Mutating a nanobody against a DUF6508 domain-containing protein

Target sequence: MKKYERLYEFIPYFETVSEEEVIRWSGSKKDAAGTLTFSYPIYDQQVLDFIKICSSTDLLDYHYLETIKLYGVSMEEGQEDTIRCADQRLVAAILTYYVRQERFCDGLWAIAIKNKVFLHLLNRLLELENKDN

Starting nanobody, numbered sequentially along its chain: QVQLQESGGGLVQAGGSLRLSCAASGYTDSILYMGWYRQAPGKEREFVAAITKSGRTFYADSVKGRFTISRDNAKNTVYLQMNSLKPEDTAVYYCAASALGRRLETYWGQGTQVTVSS

Predicted structure:
Amino acid sequence: MKKYERLYEFIPYFETVSEEEVIRWSGSKKDAAGTLTFSYPIYDQQVLDFIKICSSTDLLDYHYLETIKLYGVSMEEGQEDTIRCADQRLVAAILTYYVRQERFCDGLWAIAIKNKVFLHLLNRLLELENKDN
Amino acid sequence: QVQLQESGGGLVQAGGSLRLSCAASGYTDSILYMGWYRQAPGKEREFVAAITKSGRTFYADSVKGRFTISRDNAKNTVYLQMNSLKPEDTAVYYCAASALGRRLETYWGQGTQVTVSS
């Protein structure tokens, strides 16, 4: 049994979920003048469960910004190639970045899902666990 | 090496029900989740439903509320209960199992035809 098996059980969700299923926005409307009413993201329960499980593991790197800087990784670009070659420390840092930065950026988890970031992170983490055998 | 054997397909009237079964054999301890995909003529194979080792379930939007996936751990068998069937559910249904190996490897059954007539 793999140490992070509870996380890998979300792989089929991240492979198959549509953007419409992941997130919806509460109550927002634009009037003719362009004025927005307040809105906030409402996430699918599967997303909330994934985040909760991540937070319950020993995987998260709470110094993730320092780690990302140390590795010279840009979070403003696609991370697929970076993740493909990442060690566990970098995988943990990128995962933690997305898990925790939602508080500063409504909808960030949906972006991570749309861009397959969580899927790539889980696949890479599985590869790394297999090498440690 | 995981082998999958589907059963339960057939012809049914719209509004009817069918129950598909998929028995897994071989190296089944490594299976993380099992599920069903379907492929209608001229279309890409699409996800239908999955159930994980811990019992977590996922459904395509088009089948939510009508289909139920379940598992019998003692028999290494998953079931897809298909209710309120529609002509657009007509497809070959493939069982799939994703197993933890060097990578997550997906094994496929041979498929079972489901035809829903109006």
């Amino acid at each position: 049994m793999k140490k992070y098996e509870r996380l890998y059980e979300f792989i089929p969700y991240f492979e198959t979920v549509s953007e419409e299923e992941v997130i919806r926005w509460s109550g927002s409307k634009k009037d003719a003048a362009g004025t927005l009413t307040f809105s906030y993201p409402i996430y699918d329960q599967q997303v909330l469960d994934f985040i909760k499980i991540c937070s319950s593991t020993d995987l998260l790197d709470y110094h993730y910004l320092e780690t990302i800087k140390l590795y010279g990784v840009s979070m403003e670009e696609g991370q697929e190639d970076t993740i493909r070659c990442a060690d566990q420390r970098l995988v943990a840092a990128i995962l933690t970045y997305y898990v925790r930065q939602e508080r500063f950026c409504d909808g960030l988890w949906a972006i991570a899902i749309k861009n397959k970031v969580f899927l790539h992170l889980l696949n890479r983490l599985l590869e790394l666990e297999n090498k440690d055998n | 090496q995981v082998q999958l054997q589907e059963s339960g397909g057939g012809l049914v009237q719209a509004g009817g029900s069918l129950r598909l079964s998929c028995a897994a054999s071989g190296y089944t301890d490594s299976i993380l989740y099992m599920g069903w995909y379907r492929q209608a003529p001229g279309k890409e194979r699409e996800f239908v439903a999955a159930i994980t080792k811990s019992g977590r379930t996922f459904y395509a939007d088009s089948v939510k509320g009508r289909f139920t996936i379940s598992r019998d751990n003692a028999k290494n068998t998953v079931y897809l209960q298909m209710n309120s069937l529609k002509p657009e559910d007509t497809a070959v249904y493939y069982c799939a199992a994703s197993a933890l190996g060097r990578r997550l490897e997906t094994y496929w059954g041979q498929g079972t035809q489901v035809t829903v007539s109006s």

Every structure and binding outcome here comes from computation rather than measurement.

Problem. Binder Y33 touches target P12, K53 and R56 form salt bridges to target E5 and D49, and G101 makes a backbone hydrogen bond with target N130. Is complex formation favoured or disfavoured by Y33->F/K53->S/R56->N/G101->L?

Solution. Strongly disfavoured in the prediction, with no reliable pose. Removing positive charges that face acidic residues is a plausible cause. The starting design remains the incumbent, our best so far.

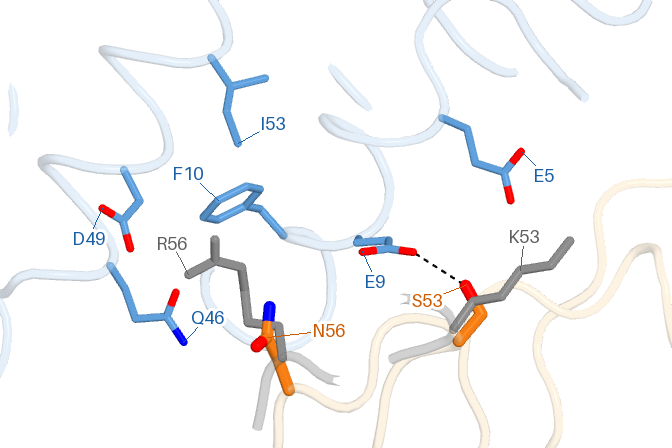
Binder R56->N/K53->S near target E5, E9 and D49, with old side chains gray, new ones orange and target residues blue. Only one of the repeated predictions is pictured each time, with dashes for its possible hydrogen bonds; the text follows the consensus of the predictions, so the two can differ.

Problem. Binder R56 contacts target F10, Q46 and D49, R102 hydrogen-bonds to target N130, R103 grazes it, and L104 meets target I11. Is the interaction likely to be reinforced by R56->L/R102->S/R103->N/L104->I?

Solution. No, it is predicted to be badly undermined, and no clear pose emerges. Leucine cannot reproduce R56's polar bonds, which may contribute.

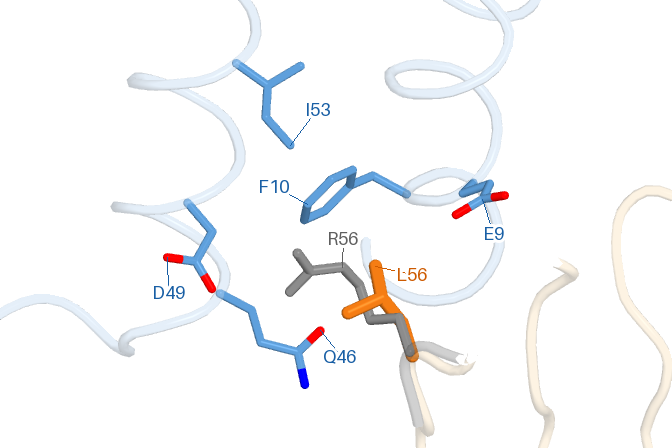
Binder R56->L beside target F10, Q46 and D49.

Problem. Binder L32 lies against target E5, Y8 and E9, K53 pairs with target E5, F58 covers target P12, Y13 and Q46, and L100 touches target L126. What's the verdict on L32->Y/K53->R/F58->H/L100->I?

Solution. Unfavourable, with weaker predicted binding. Y32 touches target Y8 and L126, R53 keeps the salt bridge, and I100 moves to target N130. H58 retains target Y13 but exchanges P12 and Q46 for T16 and V17. Binder S54 and T57 lose backbone hydrogen bonds, suggesting that their loop, CDR2, sits less snugly.

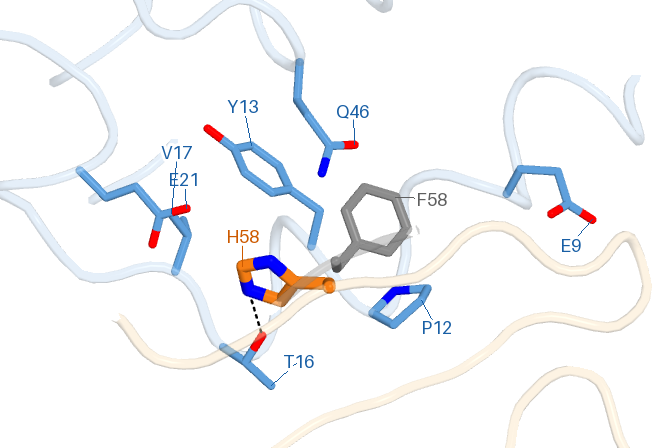
Binder F58->H among target Y13, T16 and V17.

Problem. Binder L32 and Y33 line the target helix from E5 to P12, while Y59 brushes target E21. How does binding shift, if at all, with L32->M/Y33->S/Y59->L?

Solution. Predicted binding shifts sharply downward, leaving the placement uncertain. Serine may be too small to cover target P12.

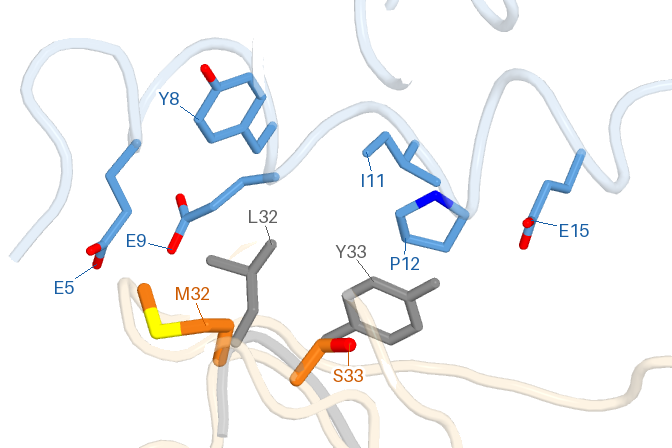
Binder L32->M/Y33->S, laid onto the incumbent's pose, near target Y8, E9 and P12.

Problem. Binder K53 bonds with target E5 and E9, while T28 and A99 make no lasting target contact. Could T28->I/K53->R/A99->L cost the binder some of its grip?

Solution. No, the modelled grip tightens, and this variant becomes the incumbent. R53 keeps lysine's bonds and adds packing against target E5, while binder F58 gains target F10. Arginine's broad charged tip may suit this acidic patch, though I28 and L99, still without stable contacts, could help indirectly.

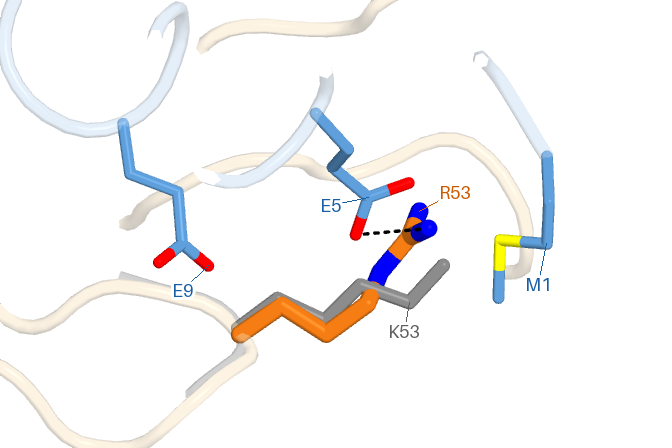
Binder K53->R beside target E5 and E9.

Problem. Binder L32 and R53 engage target E5 and E9, R56 pairs with target D49, and R102 bonds to target N130. Does L32->I/R53->S/R56->N/R102->N favour or disfavour the complex?

Solution. The prediction heavily disfavours it and offers no trustworthy pose. Losing the CDR2 salt bridges is again a reasonable suspect.

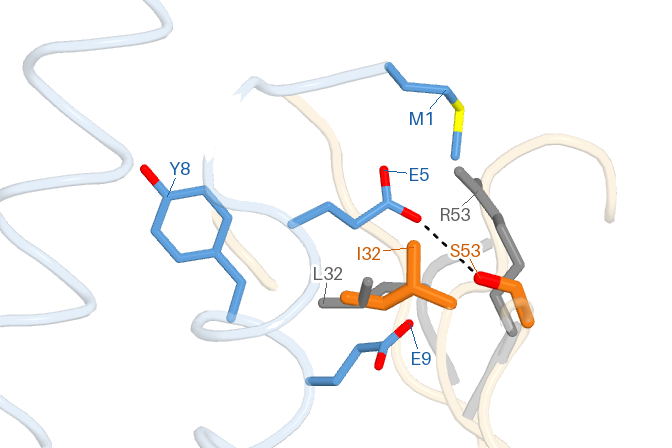
Binder L32->I/R53->S near target E5, Y8 and E9.

Problem. Binder Y33 and F58 share target P12, F58 also covers target E9, F10, Y13 and Q46, and R53 pairs with target E5. Is Y33->F/R53->Q/F58->Y likely to reinforce the interaction?

Solution. No, expect it to be greatly undermined. F33 still touches target P12 and Y58 hydrogen-bonds to the backbone of target E9, but Q53 only skims that residue. Binder T57 and D61 lose bonds to target Q46 and E21. The new hydrogen bond probably cannot repay these losses and the missing salt bridge.

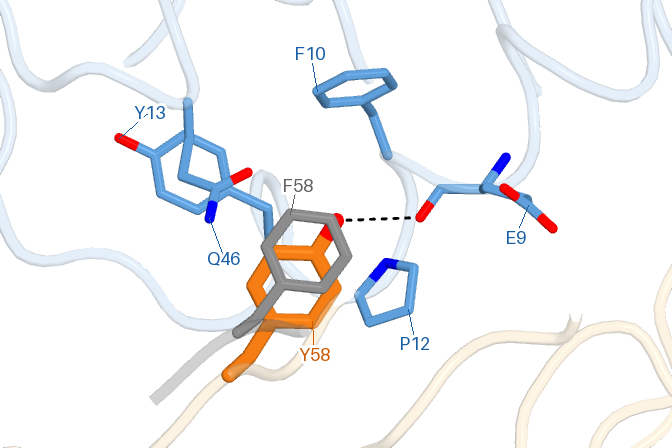
Binder F58->Y among target E9, P12 and Y13.

Problem. Binder T52 and R53 hydrogen-bond to target E9, F58 covers target P12 and Y13, and G101 bonds to target N130. What's the verdict on T52->R/R53->Y/F58->I/G101->H?

Solution. Unfavourable, with far weaker predicted binding and no settled pose. Crowding at binder position 52 or losing the ring at 58 might contribute.

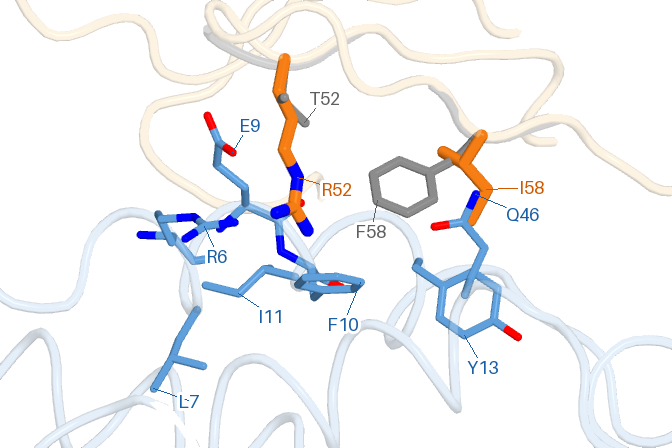
Binder F58->I/T52->R, overlaid on the incumbent's pose, near target E9, F10 and Y13.

Problem. Binder L32, T52 and R53 gather around target E9, while R56 reaches target D49. Which way, if any, does binding move with L32->Y/T52->S/R53->S/R56->N?

Solution. Steeply downward in the computation, which finds no dependable arrangement. The short, neutral replacements for arginine presumably leave target E5 and D49 without partners.

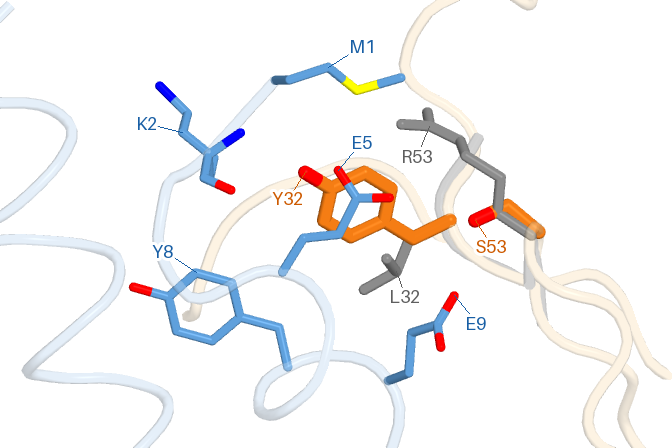
Binder L32->Y/R53->S, placed in the incumbent's pose, beside target E5, Y8 and E9.

Problem. Binder L32 and R53 touch target E5, while Y33 and F58 touch target P12. Could L32->F/Y33->P/R53->K/F58->Q cost some grip?

Solution. Yes, the predicted grip loosens greatly, and the pose is unresolved. Lysine made the salt bridge in the starting design, so suspicion falls more on proline distorting CDR1 or on lost aromatic packing.

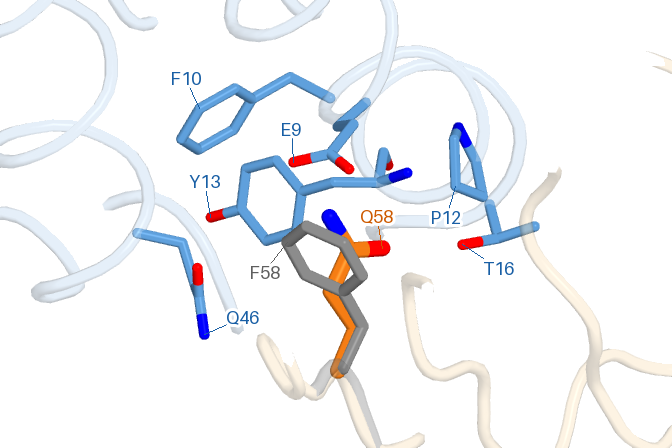
Binder F58->Q, superimposed on the incumbent's pose, near target P12, Y13 and Q46.

Problem. Binder L32 rests on target Y8, R56 pairs with target D49, and both R56 and T57 hydrogen-bond to target Q46. Is complex formation favoured or disfavoured by L32->Y/R56->I/T57->L?

Solution. Strongly disfavoured, by a prediction that cannot place the binder reliably. Isoleucine probably suits the polar target residues Q46 and D49 poorly.

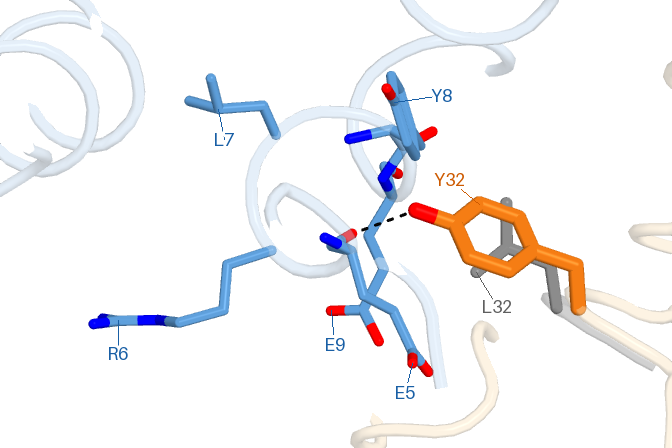
Binder L32->Y beside target E5, Y8 and E9.

Problem. Binder T52 bonds to target E9, L100 touches target K2, E5 and L126, and G101 bonds to target N130. Is the interaction likely to be reinforced by T52->Y/L100->V/G101->E?

Solution. No, it is modelled as severely undermined, without a convincing pose. Tyrosine may crowd the target helix, and glutamate may restrict a loop that relies on glycine's flexibility.

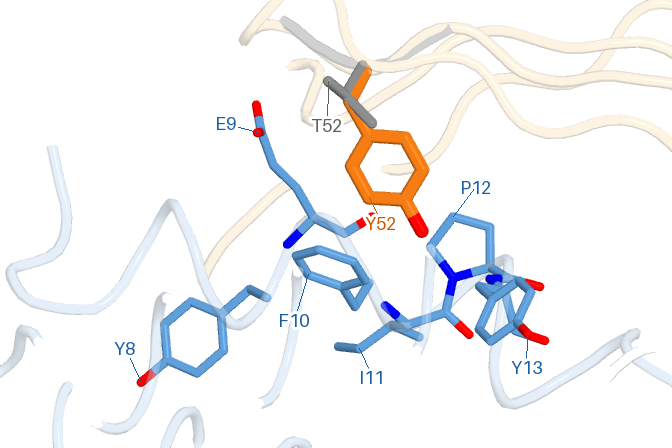
Binder T52->Y, laid onto the incumbent's pose, near target E9 and P12.

Problem. Binder T52 contacts target E9, R103 grazes target L126 and N130, and L104 meets target I11. What's the verdict on T52->H/R103->H/L104->M?

Solution. Unfavourable: predicted binding falls a long way. With no firm pose, contacts cannot explain why, though extra bulk at binder position 52 is again a candidate.

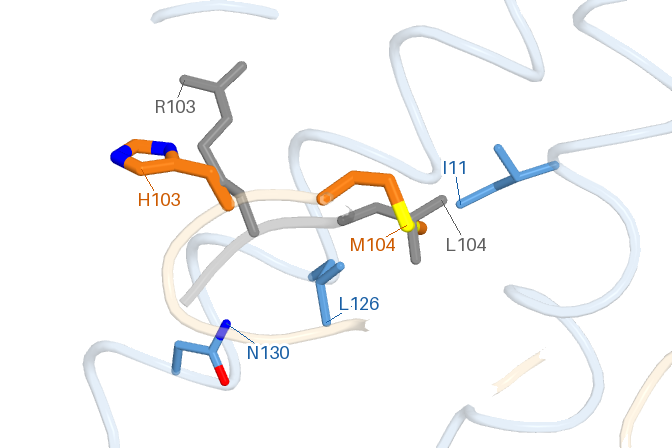
Binder L104->M/R103->H, overlaid on the incumbent's pose, near target I11, L126 and N130.

Problem. Binder T52 hydrogen-bonds to target E9, Y59 brushes target E21, L100 touches target K2, E5 and L126, and R102 makes a backbone bond with target N130. How does binding shift, if at all, with T52->V/Y59->I/L100->I/R102->Y?

Solution. Predicted binding shifts upward, giving a new incumbent. V52 rests against target E9 without the hydrogen bond, so threonine's shape may matter more than its hydroxyl. I59 has no lasting contact, and I100 retains target K2 and L126. Y102 keeps the backbone bond and adds packing against target K131. Binder Y33 gains a hydrogen bond to target E15, and L104 reaches target L126. These additions plausibly help, but no single mutation can take the credit.

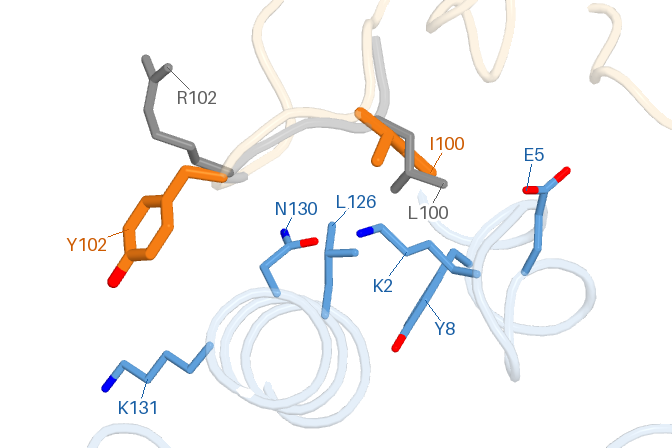
Binder L100->I/R102->Y among target K2, L126, N130 and K131.

Problem. Binder L32 and F58 cover the target helix from E5 to Y13, L104 touches target I11 and L126, and A50 has no stable contact. Could L32->A/A50->F/F58->G/L104->V cost the binder some grip?

Solution. Yes, the computed grip loosens drastically. A32 and G58 scarcely reach the target, V104 keeps only target I11, and Y33 loses its bond to target E15. New packing, including binder F50 on target Q46 and binder Y37 on target T16, apparently cannot replace the hydrophobic surface removed.

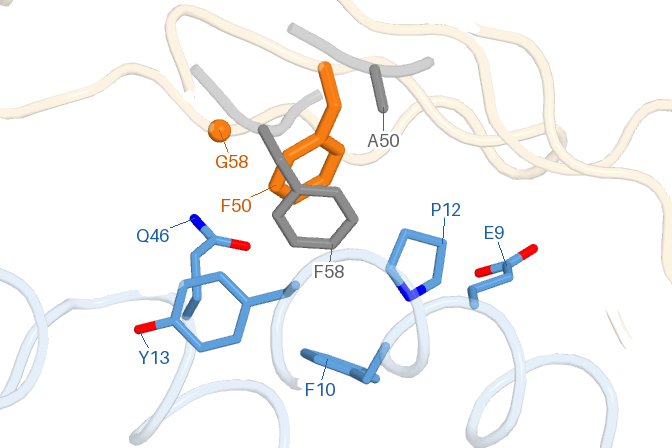
Binder F58->G/A50->F near target P12, Y13 and Q46.

The best design therefore carries T28->I/T52->V/K53->R/Y59->I/A99->L/L100->I/R102->Y. It is predicted to bind far better than the start, with moderate confidence in the modelled interface.

Final sequence: QVQLQESGGGLVQAGGSLRLSCAASGYIDSILYMGWYRQAPGKEREFVAAIVRSGRTFIADSVKGRFTISRDNAKNTVYLQMNSLKPEDTAVYYCAASLIGYRLETYWGQGTQVTVSS

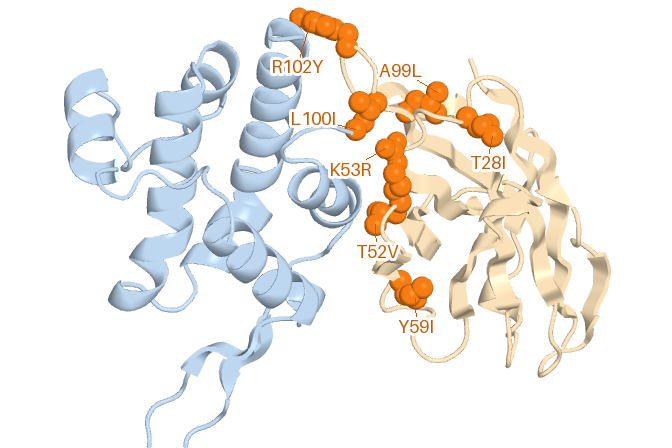
The final complex, with the target pale blue, the binder pale orange and side chains differing from the start as orange spheres.

What does this target want? Mutations always came in groups, so each preference is an inference. The predictions favour arginines at binder positions 53 and 56, facing target E5 and D49, with leucine at 32, tyrosine at 33 and phenylalanine at 58 covering the target's E5 to E15 stretch. They favour a small, branched side chain at binder position 52, with S54 and T57 hydrogen-bonding to target E9 and Q46. In CDR3, they favour aliphatic residues at 100 and 104 against target L126, glycine at 101 beside target N130, and tyrosine at 102 against target K131. They argue against neutralising the CDR2 arginines, enlarging positions 52 or 101, and trimming the side chains that cover the target helix.